# Questions at the Interface of a DUF4760 Domain Protein

The target is a DUF4760 domain-containing protein from Pasteurellaceae; the sequence shown may be one domain of it.

Target sequence: MELLISNNSNEYYRKRRKAYMAMRDSGVNLTVLACALNDKNATAEQKRQNFIVLDVLNAIEFICVGIKEDLFDEAVYKRMSKSSVIKDWNTLKPYIMELRRINNNNNKLFCEFEWLATKWESE

Its site is built mostly from helices, with loops at the edges. Greasy residues (Phe51, Leu54, Phe62, Ile63, Leu71, Phe72) lie among polar and charged ones (Arg16, Asn58, Glu61, Glu69, Asp73). The binder is a 64-residue minibinder: two helices joined by a loop that runs roughly from Ala32 to Pro41.

Starting design: MKKLKRKFTKKEREEAYKKYKPLFDKFFSKYAYVGYYYKNPKEYKDVMDTLFDLLLDFLELNKK

Modelled complex:
């Protein structure tokens, strides 16, 4: 309860998106980064970068789940974010595929993000 | 999301939390990749707060 009553965290997410885009633009190898999640020898920088990517991924997946559950308005989200969602999917796909592989080929990881992005790309 | 920056009152946040707790619990049990976060309590708190604020933003956008 106290965690959810506190300050508005939209600025936190905006900072995470900015950090993600800086990582993307700096050429971080996202497949290598995903591999580092199970690596005891992962650097502090890799651990920090994984939190940034996972925060972005979990946020997008949450929105997609809300759309699938008919709680969030898909048309509103599409108007605001269609090109960024498609771009993020194509950028993060190697990370997601590696994440699925290292988790026993769990194809459910970020499958709602995949569903929405591929749907919008085909429309 | 950038065009709707209304602050939510404490009462509004509490009411939304109660109403949408089942969705939040479902997301963390079935969809979120959270095992990595349990080793890092601050990061876990930050992601929970972020998702709750996203919920609130989308509920505001749904108003007719």
């Amino acid at each position: 309860m106290e965690l959810l009553i506190s300050n508005n965290s939209n600025e936190y997410y905006r900072k995470r998106r900015k950090a993600y885009m800086a990582m993307r633009d700096s050429g971080v190898n996202l497949t290598v980064l995903a591999c580092a999640l199970n690596d005891k020898n992962a650097t502090a920088e890799q651990k920090r970068q994984n939190f940034i990517v996972l925060d972005v991924l979990n946020a997008i997946e949450f929105i997609c789940v809300g759309i699938k559950e008919d709680l969030f308005d898909e048309a509103v989200y599409k108007r605001m974010s269609k090109s960024s969602v498609i771009k993020d999917w194509n950028t993060l796909k190697p990370y997601i595929m590696e994440l699925r592989r290292i988790n026993n080929n769990n194809n459910k990881l970020f499958c709602e993000f995949e569903w929405l992005a591929t749907k919008w790309e085909s429309e | 999301m950038k065009k709707l920056k209304r602050k939510f009152t404490k009462k509004e946040r509490e009411e939304a939390y109660k109403k949408y707790k089942p969705l939040f619990d479902k997301f963390f049990s079935k969809y979120a990749y959270v095992g990595y976060y349990y080793k890092n309590p601050k990061e876990y708190k930050d992601v929970m707060d972020t998702l709750f604020d996203l919920l609130l933003d989308f509920l505001e956008l749904n108003k007719k």

All the structures and verdicts here are computed, and no binding has been measured. Each trial changes the baseline, the best design so far, and is judged against it.

## The end of helix 2 and the start of helix 1

Problem: In trial 1, D57A/F58L changes two neighbors near the end of the binder's helix 2. One swap removes a charge, the other trades an aromatic ring for a smaller greasy side chain. What should happen?

Solution: Predicted binding is improved, and D57A/F58L becomes the new baseline. Asp57 only grazes the target's Asn10, and Ala57 has no lasting contact. Phe58 packs on the target's Ile63, Phe72 and Tyr77; Leu58 keeps the first two. The binder's Leu59 also gains packing on Leu71. Perhaps little is lost with Asp57 because its charge has no strong partner, but the gain belongs to the pair.

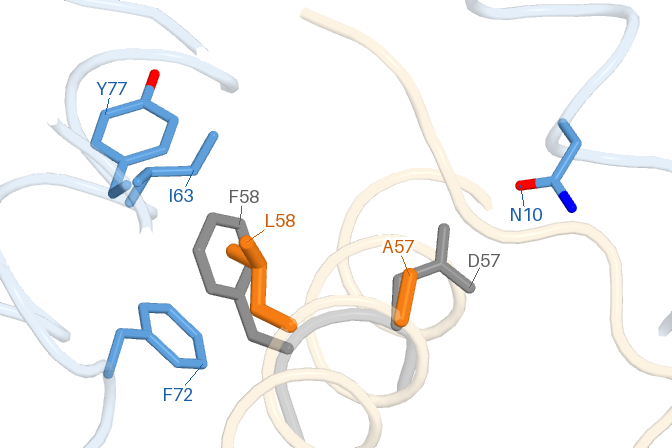
Close-up of D57A and F58L with target residues Asn10, Ile63, Phe72 and Tyr77; the old side chains are gray, the new ones orange and the target's residues blue. Only one of the repeated predictions is pictured each time, with dashes for its possible hydrogen bonds; some don't hold up in repeat predictions, and the text doesn't count them.

Problem: Trial 2 tests R13M, near the start of helix 1. Does the binder do better with a long charged side chain here, or a long greasy one?

Solution: R13M is expected to reduce affinity, so the baseline stays. Both Arg13 and Met13 touch the target's Asn7 only weakly, so the contacts do not explain the loss. One inference is that a greasy side chain gains little beside a polar residue such as Asn7.

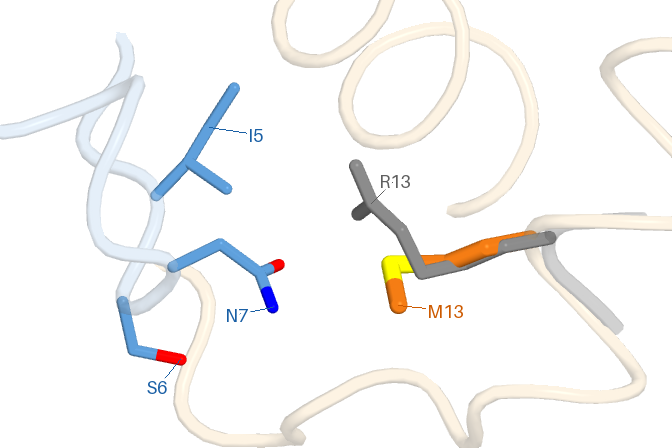
Close-up of R13M with target residues Ile5, Ser6 and Asn7.

## The connecting loop and the target-facing side of helix 2

Problem: Trial 3 makes the smallest of changes in the binder's loop. Y38F removes one hydroxyl and keeps the ring. Can so little matter?

Solution: By the calculation it matters a great deal: a large predicted loss, and the swap is dropped. Tyr38 has no lasting contact with the target beforehand, and the model of the Phe38 version is too uncertain to read contacts from. The cause therefore stays open, though the hydroxyl is the only thing removed.

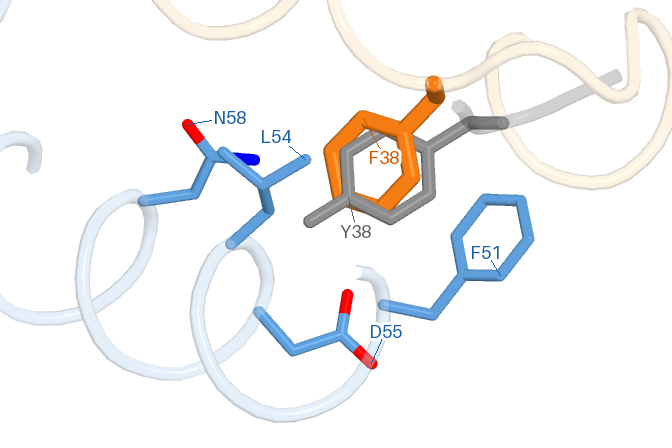
Close-up of Y38F with target residues Phe51, Leu54, Asp55 and Asn58.

Problem: Trial 4 combines D53A/L59N on helix 2. The first swap shortens an acidic side chain, and the second puts a polar group in place of a greasy one. How does the baseline respond?

Solution: The pair is strongly disfavored by the calculation and is not kept. Asp53 hydrogen-bonds to the target's Ser9 and packs on Ser9 and Asn10; Ala53 keeps only the packing on Ser9. Leu59 packs on Leu71 and Phe72, while Asn59 holds neither. Contacts from the binder's Phe27, Tyr36 and Tyr37 also disappear, although Leu23 gains Leu71. A polar side chain probably suits the greasy Leu71 and Phe72 poorly, but the two swaps are not separated.

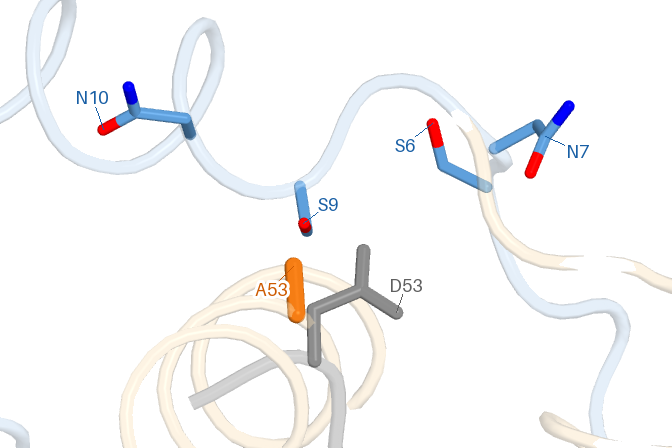
Close-up of D53A with target residues Ser6, Asn7, Ser9 and Asn10.

Problem: Trial 5 returns to position 53 with D53T/L55A. Threonine is polar but uncharged, and alanine is a much smaller greasy residue than leucine. Is this pair easier to accept?

Solution: It is expected to hurt, and the baseline stands. Thr53 still packs on the target's Asn10 but loses the hydrogen bond and packing at Ser9. Leu55 packs on Phe62, Leu71 and Phe72, of which Ala55 keeps only Phe72. Leu23 again picks up Leu71. Alanine is probably too small to fill the space leucine does, though the loss is shared with D53T.

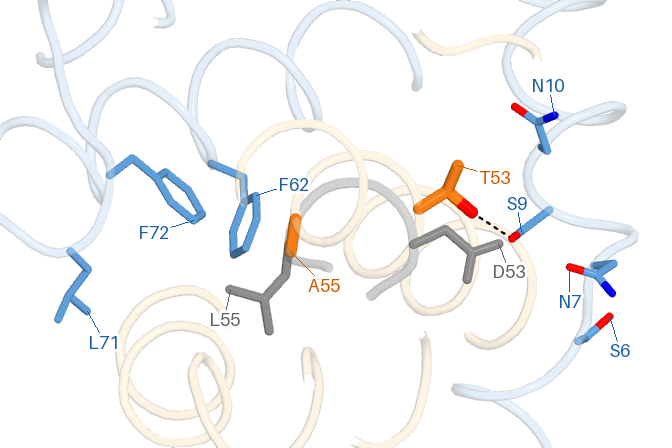
Close-up of D53T and L55A with target residues Ser6, Asn7, Ser9, Asn10, Phe62, Leu71 and Phe72.

## The binder's first residue, the helices and the loop

Problem: Trial 6 pairs M1V, at the very start of the chain, with Y17I on helix 1. Both new side chains are branched and greasy. Do they help?

Solution: The pair is expected to reduce affinity and is set aside. Met1 packs on the target's Tyr77, a contact the shorter Val1 does not make. Position 17 has no lasting contact with either residue. Elsewhere, Tyr36 lets go of Leu37 and Leu54 lets go of Ala59. Valine's smaller size may explain the lost Tyr77 contact, but not necessarily the whole result.

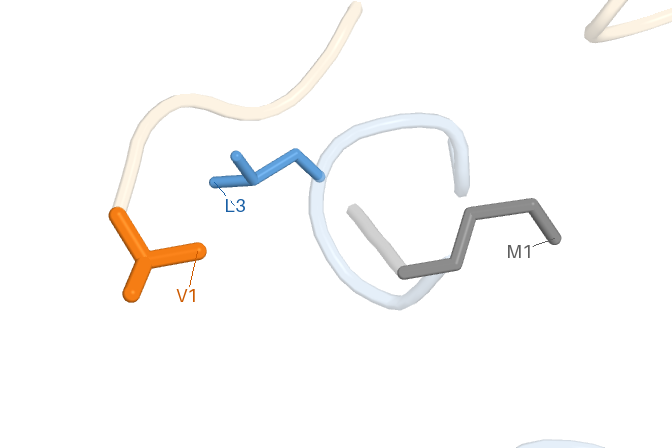
Close-up of M1V with target residue Leu3, the old binder laid onto the new pose.

Problem: Trial 7 keeps the chemistry of both positions. D46E lengthens an acid on helix 2, and L61I reshapes a greasy side chain near the helix's end. Are such conservative swaps neutral?

Solution: Not here: there is a predicted loss, and neither is carried forward. Glu46 packs on the target's Tyr12 just as Asp46 does. Ile61 keeps Met80 but gives up Val76. Nearby, the binder's Asn62 loses its side-chain hydrogen bonds to the backbone of Leu71 and Asp73. The different shape of isoleucine may matter, but D46E cannot be ruled out as a contributor.

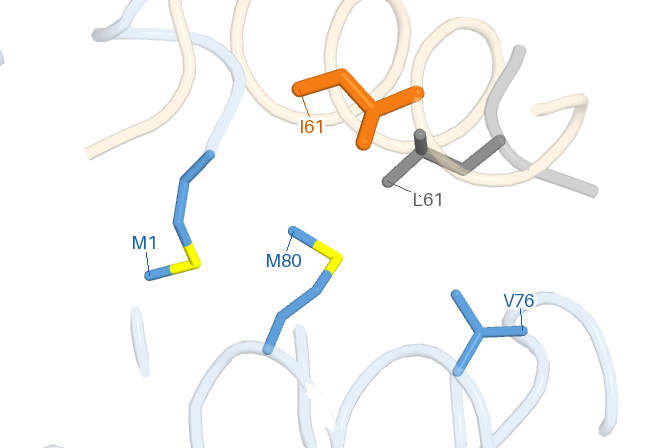
Close-up of L61I with target residues Met1, Val76 and Met80.

Problem: Trial 8 strips the hydroxyl from two tyrosines at once, Y17F on helix 1 and Y38F in the loop. What becomes of the pose?

Solution: The pose shifts, and predicted binding is greatly reduced, so the baseline is unchanged. Neither position touches the target steadily before or after. The losses lie along helix 1, where Tyr20 leaves the target's Leu71, Leu23 leaves Phe62 and Phe27 leaves Glu61. Y38F alone already brings a large predicted loss, so it may account for much of this one; what Y17F adds is unknown.

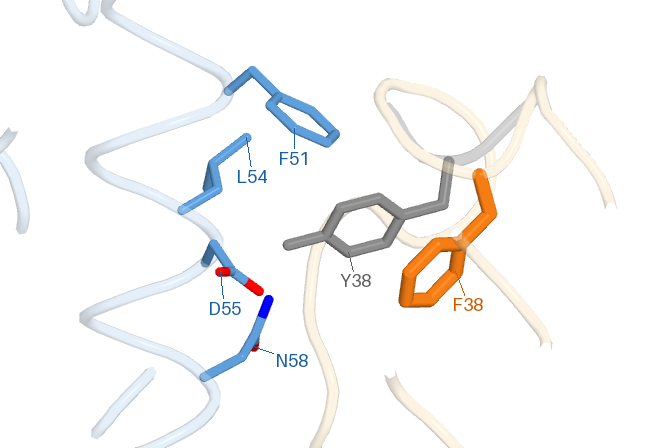
Close-up of Y38F with target residues Phe51, Leu54, Asp55 and Asn58.

## The middle of helix 2 and the facing helix 1

Problem: Trial 9 joins K45A, which removes a charge, to L51Y, which puts a large polar ring at the middle of helix 2. Does a side chain that can hydrogen-bond do better than leucine?

Solution: The pair is expected to hurt badly, and it is dropped. Yet Tyr51 looks productive: it keeps Ala59 and Phe62, adds packing on Asn58, and hydrogen-bonds to the backbone of Asn58 and Ala59. Position 45 has no lasting contact either way. The binder's Leu54 does move from Ala59 to Phe62. The contacts do not explain so large a loss; tyrosine's bulk is one possible reason.

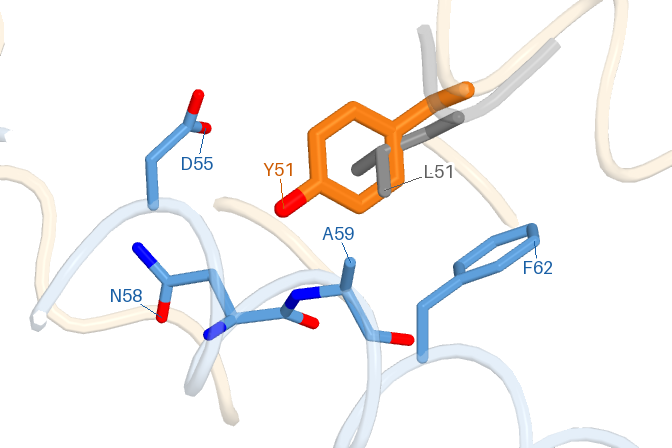
Close-up of L51Y with target residues Asp55, Asn58, Ala59 and Phe62.

Problem: Trial 10 enlarges two side chains. L23F puts a ring on helix 1, and N62Q lengthens an amide at the end of helix 2. Is there room for both?

Solution: The pair is favored by the calculation and joins the baseline. Leu23 packs on the target's Phe62; Phe23 reaches Phe62, Val65, Gly66 and Leu71. Gln62 keeps Asn62's side-chain hydrogen bonds to the backbone of Leu71 and Asp73, and adds packing on Phe72 and Asp73. Tyr36 loses Leu37 and Leu55 loses Leu71. The larger side chains probably cover more of the target, though the gain cannot be divided between them.

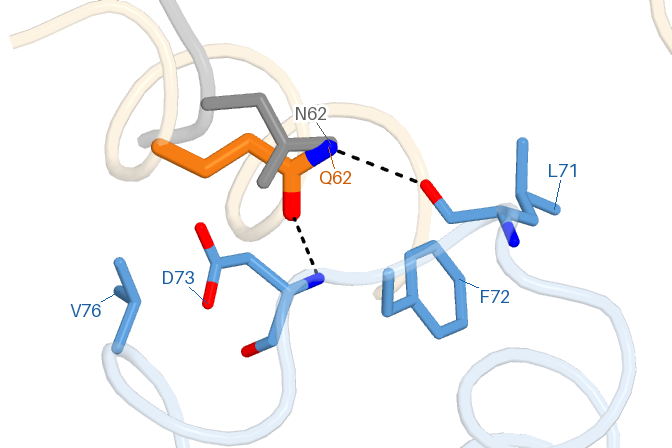
Close-up of N62Q with target residues Leu71, Phe72, Asp73 and Val76.

## The loop and the start of helix 2

Problem: In trial 11, Y36D replaces a loop tyrosine with a small acid. What does the binder lose?

Solution: Predicted binding is essentially unchanged, so the swap is not adopted. That is surprising, because Tyr36 packs on the target's Phe51 and Leu54, whereas Asp36 makes no lasting contact, and the binder's Leu54 also leaves Ala59. The contacts do not explain the tie. They suggest only that this tyrosine's packing counts for less than it appears to.

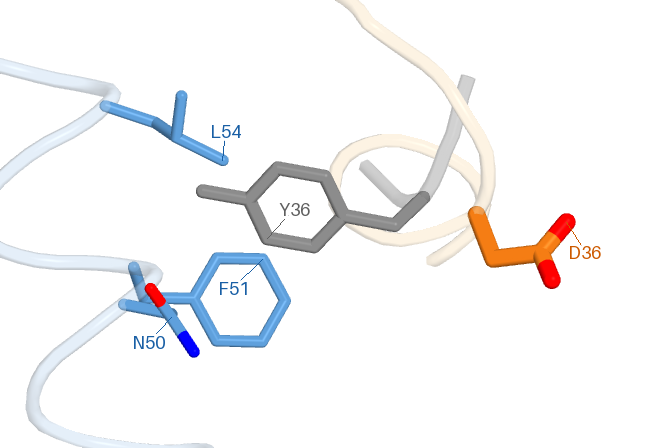
Close-up of Y36D with target residues Asn50, Phe51 and Leu54.

Problem: Trial 12 tests V47L in the first half of helix 2, a slightly longer greasy side chain. Does the extra length find anything?

Solution: It does, and V47L is expected to enhance affinity and enters the baseline. Val47 merely brushes the target's Asp55, while Leu47 packs on Asn58. In the loop, Tyr36 gains Leu37 and Asn50, and Asn40 gains Phe51. Leucine's greater size is the likely reason for the new contact at Asn58.

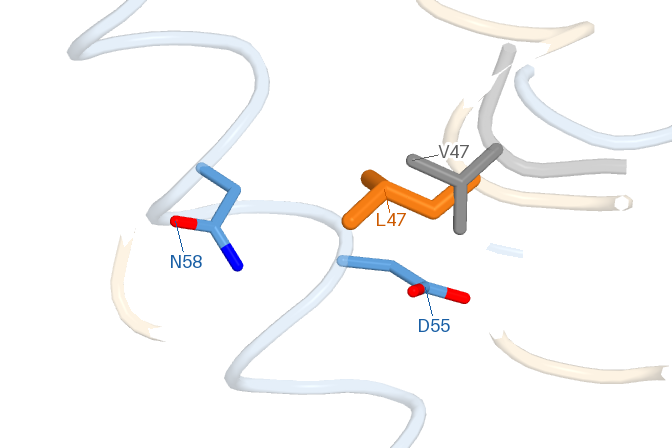
Close-up of V47L with target residues Asp55 and Asn58.

Problem: Trial 13 goes larger still at position 47, with Y37F/L47W. The first swap removes a loop hydroxyl, and the second brings in a bulky double ring. Does more surface mean more binding?

Solution: Not by this prediction: affinity is expected to fall, and Tyr37 and Leu47 remain. Tyr37's hydrogen bonds to Asp55, side chain and backbone, vanish in Phe37, as does its packing on Leu54. Trp47 packs on Asp55 and Asn58, but Tyr36 loses Asn50 and Asn40 loses Phe51. Phenylalanine has no hydroxyl with which to replace the lost hydrogen bonds, though tryptophan's part is not isolated.

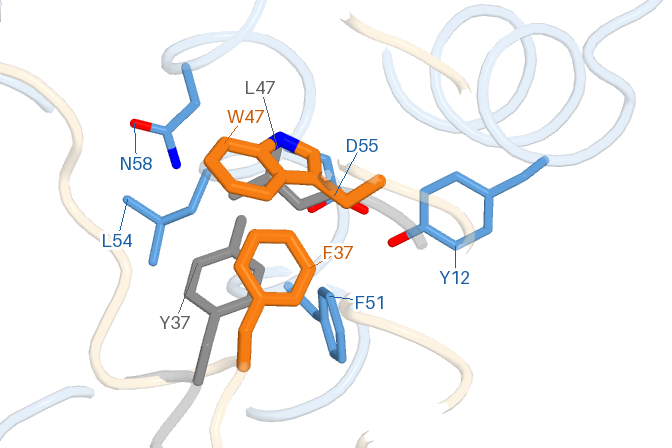
Close-up of Y37F and L47W with target residues Tyr12, Phe51, Leu54, Asp55 and Asn58.

Problem: Trial 14 pairs R13K, which keeps the positive charge on helix 1, with Y36I, which trades a loop ring for a branched greasy side chain. Can isoleucine stand in for tyrosine?

Solution: The pair is disfavored by the calculation and goes no further. Position 13 has no lasting contact before or after. Tyr36 packs on the target's Leu37, Asn50, Phe51 and Leu54; Ile36 only brushes Asn103. The pose shifts, and Tyr37 trades Phe51 for Leu37, Asn38 and Asn103, while Tyr33 loses Leu54 and Phe110. Isoleucine's lack of a ring may matter, but Y36D shows that losing the packing of Tyr36 need not be costly.

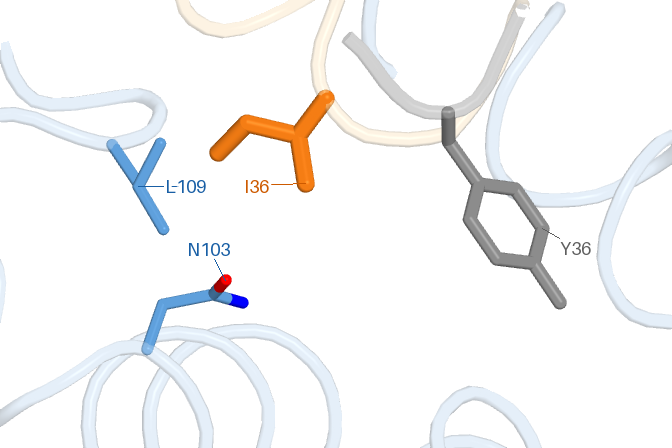
Close-up of Y36I with target residues Asn103 and Leu109, the old binder laid onto the new pose.

## The ends of the loop and the greasy row of helix 2

Problem: Trial 15 tests K5M near the start of the chain together with A32P where the loop begins. One swap removes a charge, and the other introduces a rigid residue. What follows?

Solution: A large predicted loss follows, and the baseline holds. Met5 gains packing on the target's Ile5, where Lys5 has no lasting contact. Ala32 only grazes Asn58, and Pro32 touches nothing steadily. Next door, Tyr33 loses its backbone hydrogen bond to Asn58 and its packing on Leu54 and Leu99. Proline's rigidity may disturb that neighbor, but the trial does not separate the swaps.

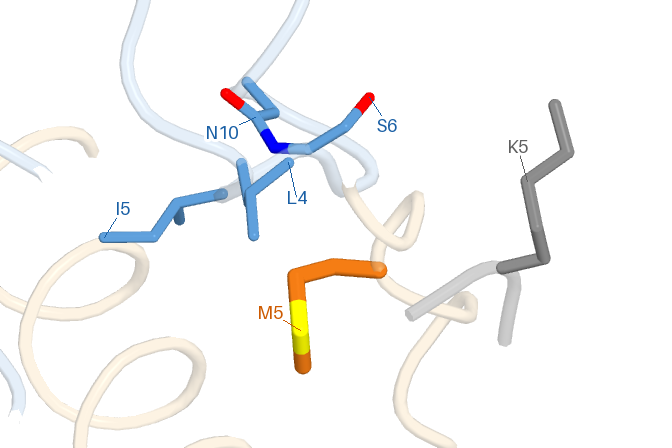
Close-up of K5M with target residues Leu4, Ile5, Ser6 and Asn10, the old binder laid onto the new pose.

Problem: Trial 16 asks about Tyr33 directly. Y33M replaces its ring with a flexible greasy chain. Is greasiness enough at this spot?

Solution: Apparently not, since Y33M is expected to reduce affinity and is declined. Met33 keeps the backbone hydrogen bond to Asn58 and the packing on Leu99, Leu109 and Phe110, but loses Leu54. Tyr36 also gives up Leu37, Asn50 and Phe51, only partly offset by new contacts from Tyr37 and Tyr38. The loss of an aromatic ring is a plausible reason.

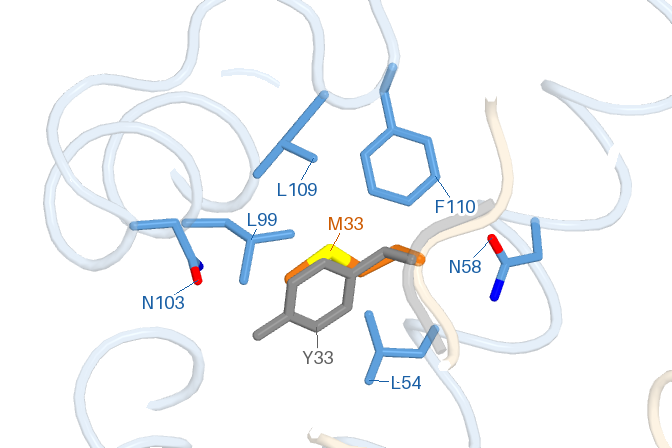
Close-up of Y33M with target residues Leu54, Asn58, Leu99, Asn103, Leu109 and Phe110.

Problem: Trial 17 trims a single greasy side chain on helix 2, with L55V. How much can one small step in size cost?

Solution: The predicted loss is large, and Leu55 stays. Leu55 packs on the target's Phe62 and Phe72, but Val55 reaches only Phe62. Around it, Leu59 loses Leu71 and Gln62 loses its hydrogen bond to the backbone of Leu71, while Leu54 gains Ile63. Valine is probably too short to hold both rings.

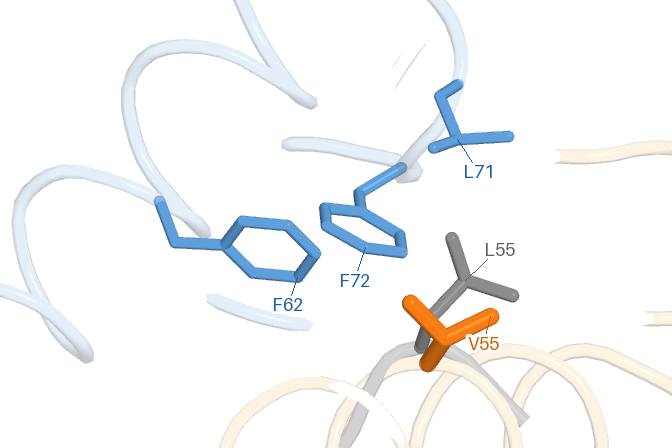
Close-up of L55V with target residues Phe62, Leu71 and Phe72.

## The final complex

The best design is the baseline left by trial 12. It carries D57A/F58L, L23F/N62Q and V47L, and is predicted to bind far better than the starting design.

Final design: MKKLKRKFTKKEREEAYKKYKPFFDKFFSKYAYVGYYYKNPKEYKDLMDTLFDLLLALLELQKK

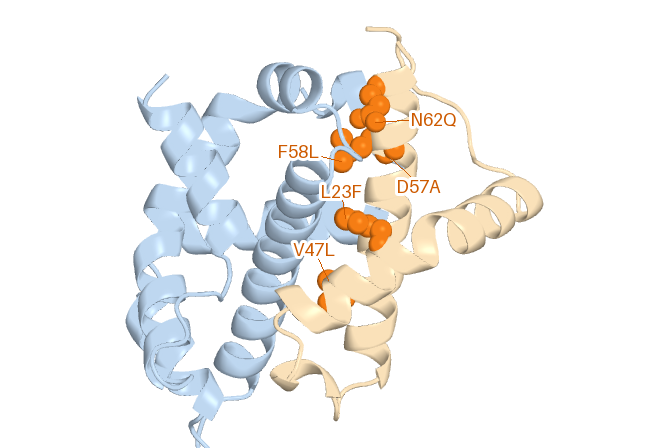
The whole final complex, target pale blue and binder pale orange, with the side chains that differ from the start as orange spheres.

## What this target wants from a binder

The predictions favor greasy side chains of the right size along helix 2. Leu55 has the clearest case: valine alone is costly there, and alanine does poorly in a pair. Leu58 and Leu59 sit on the same greasy patch, around the target's Ile63, Leu71 and Phe72, but were tested only in pairs. At position 47, leucine is favored over valine, while tryptophan fares worse alongside another swap.

On helix 1, Phe23 covers Phe62, Val65 and Leu71, and Lys26 forms a salt bridge with the target's Glu69. At the end of helix 2, a long amide, Gln62, suits the exposed backbone of Leu71 and Asp73. Phe23 and Gln62 arrived together, so their shares of the gain are unknown.

In the loop, the predictions favor keeping Tyr33 and Tyr38, although the contacts do not show why Tyr38 matters. Tyr37 offers hydrogen bonds to Asp55 that phenylalanine cannot, a lesson softened by its paired test. Position 36 is more tolerant, at least of aspartate.

What to avoid, by these predictions, is shortening Leu55, removing the hydroxyl of Tyr38 or replacing the ring of Tyr33. More tentatively, that extends to losing the acid at position 53, which was changed only in pairs, and to placing proline at position 32. Added contacts are no guarantee either: the Tyr51 version gains hydrogen bonds and is still expected to bind much worse.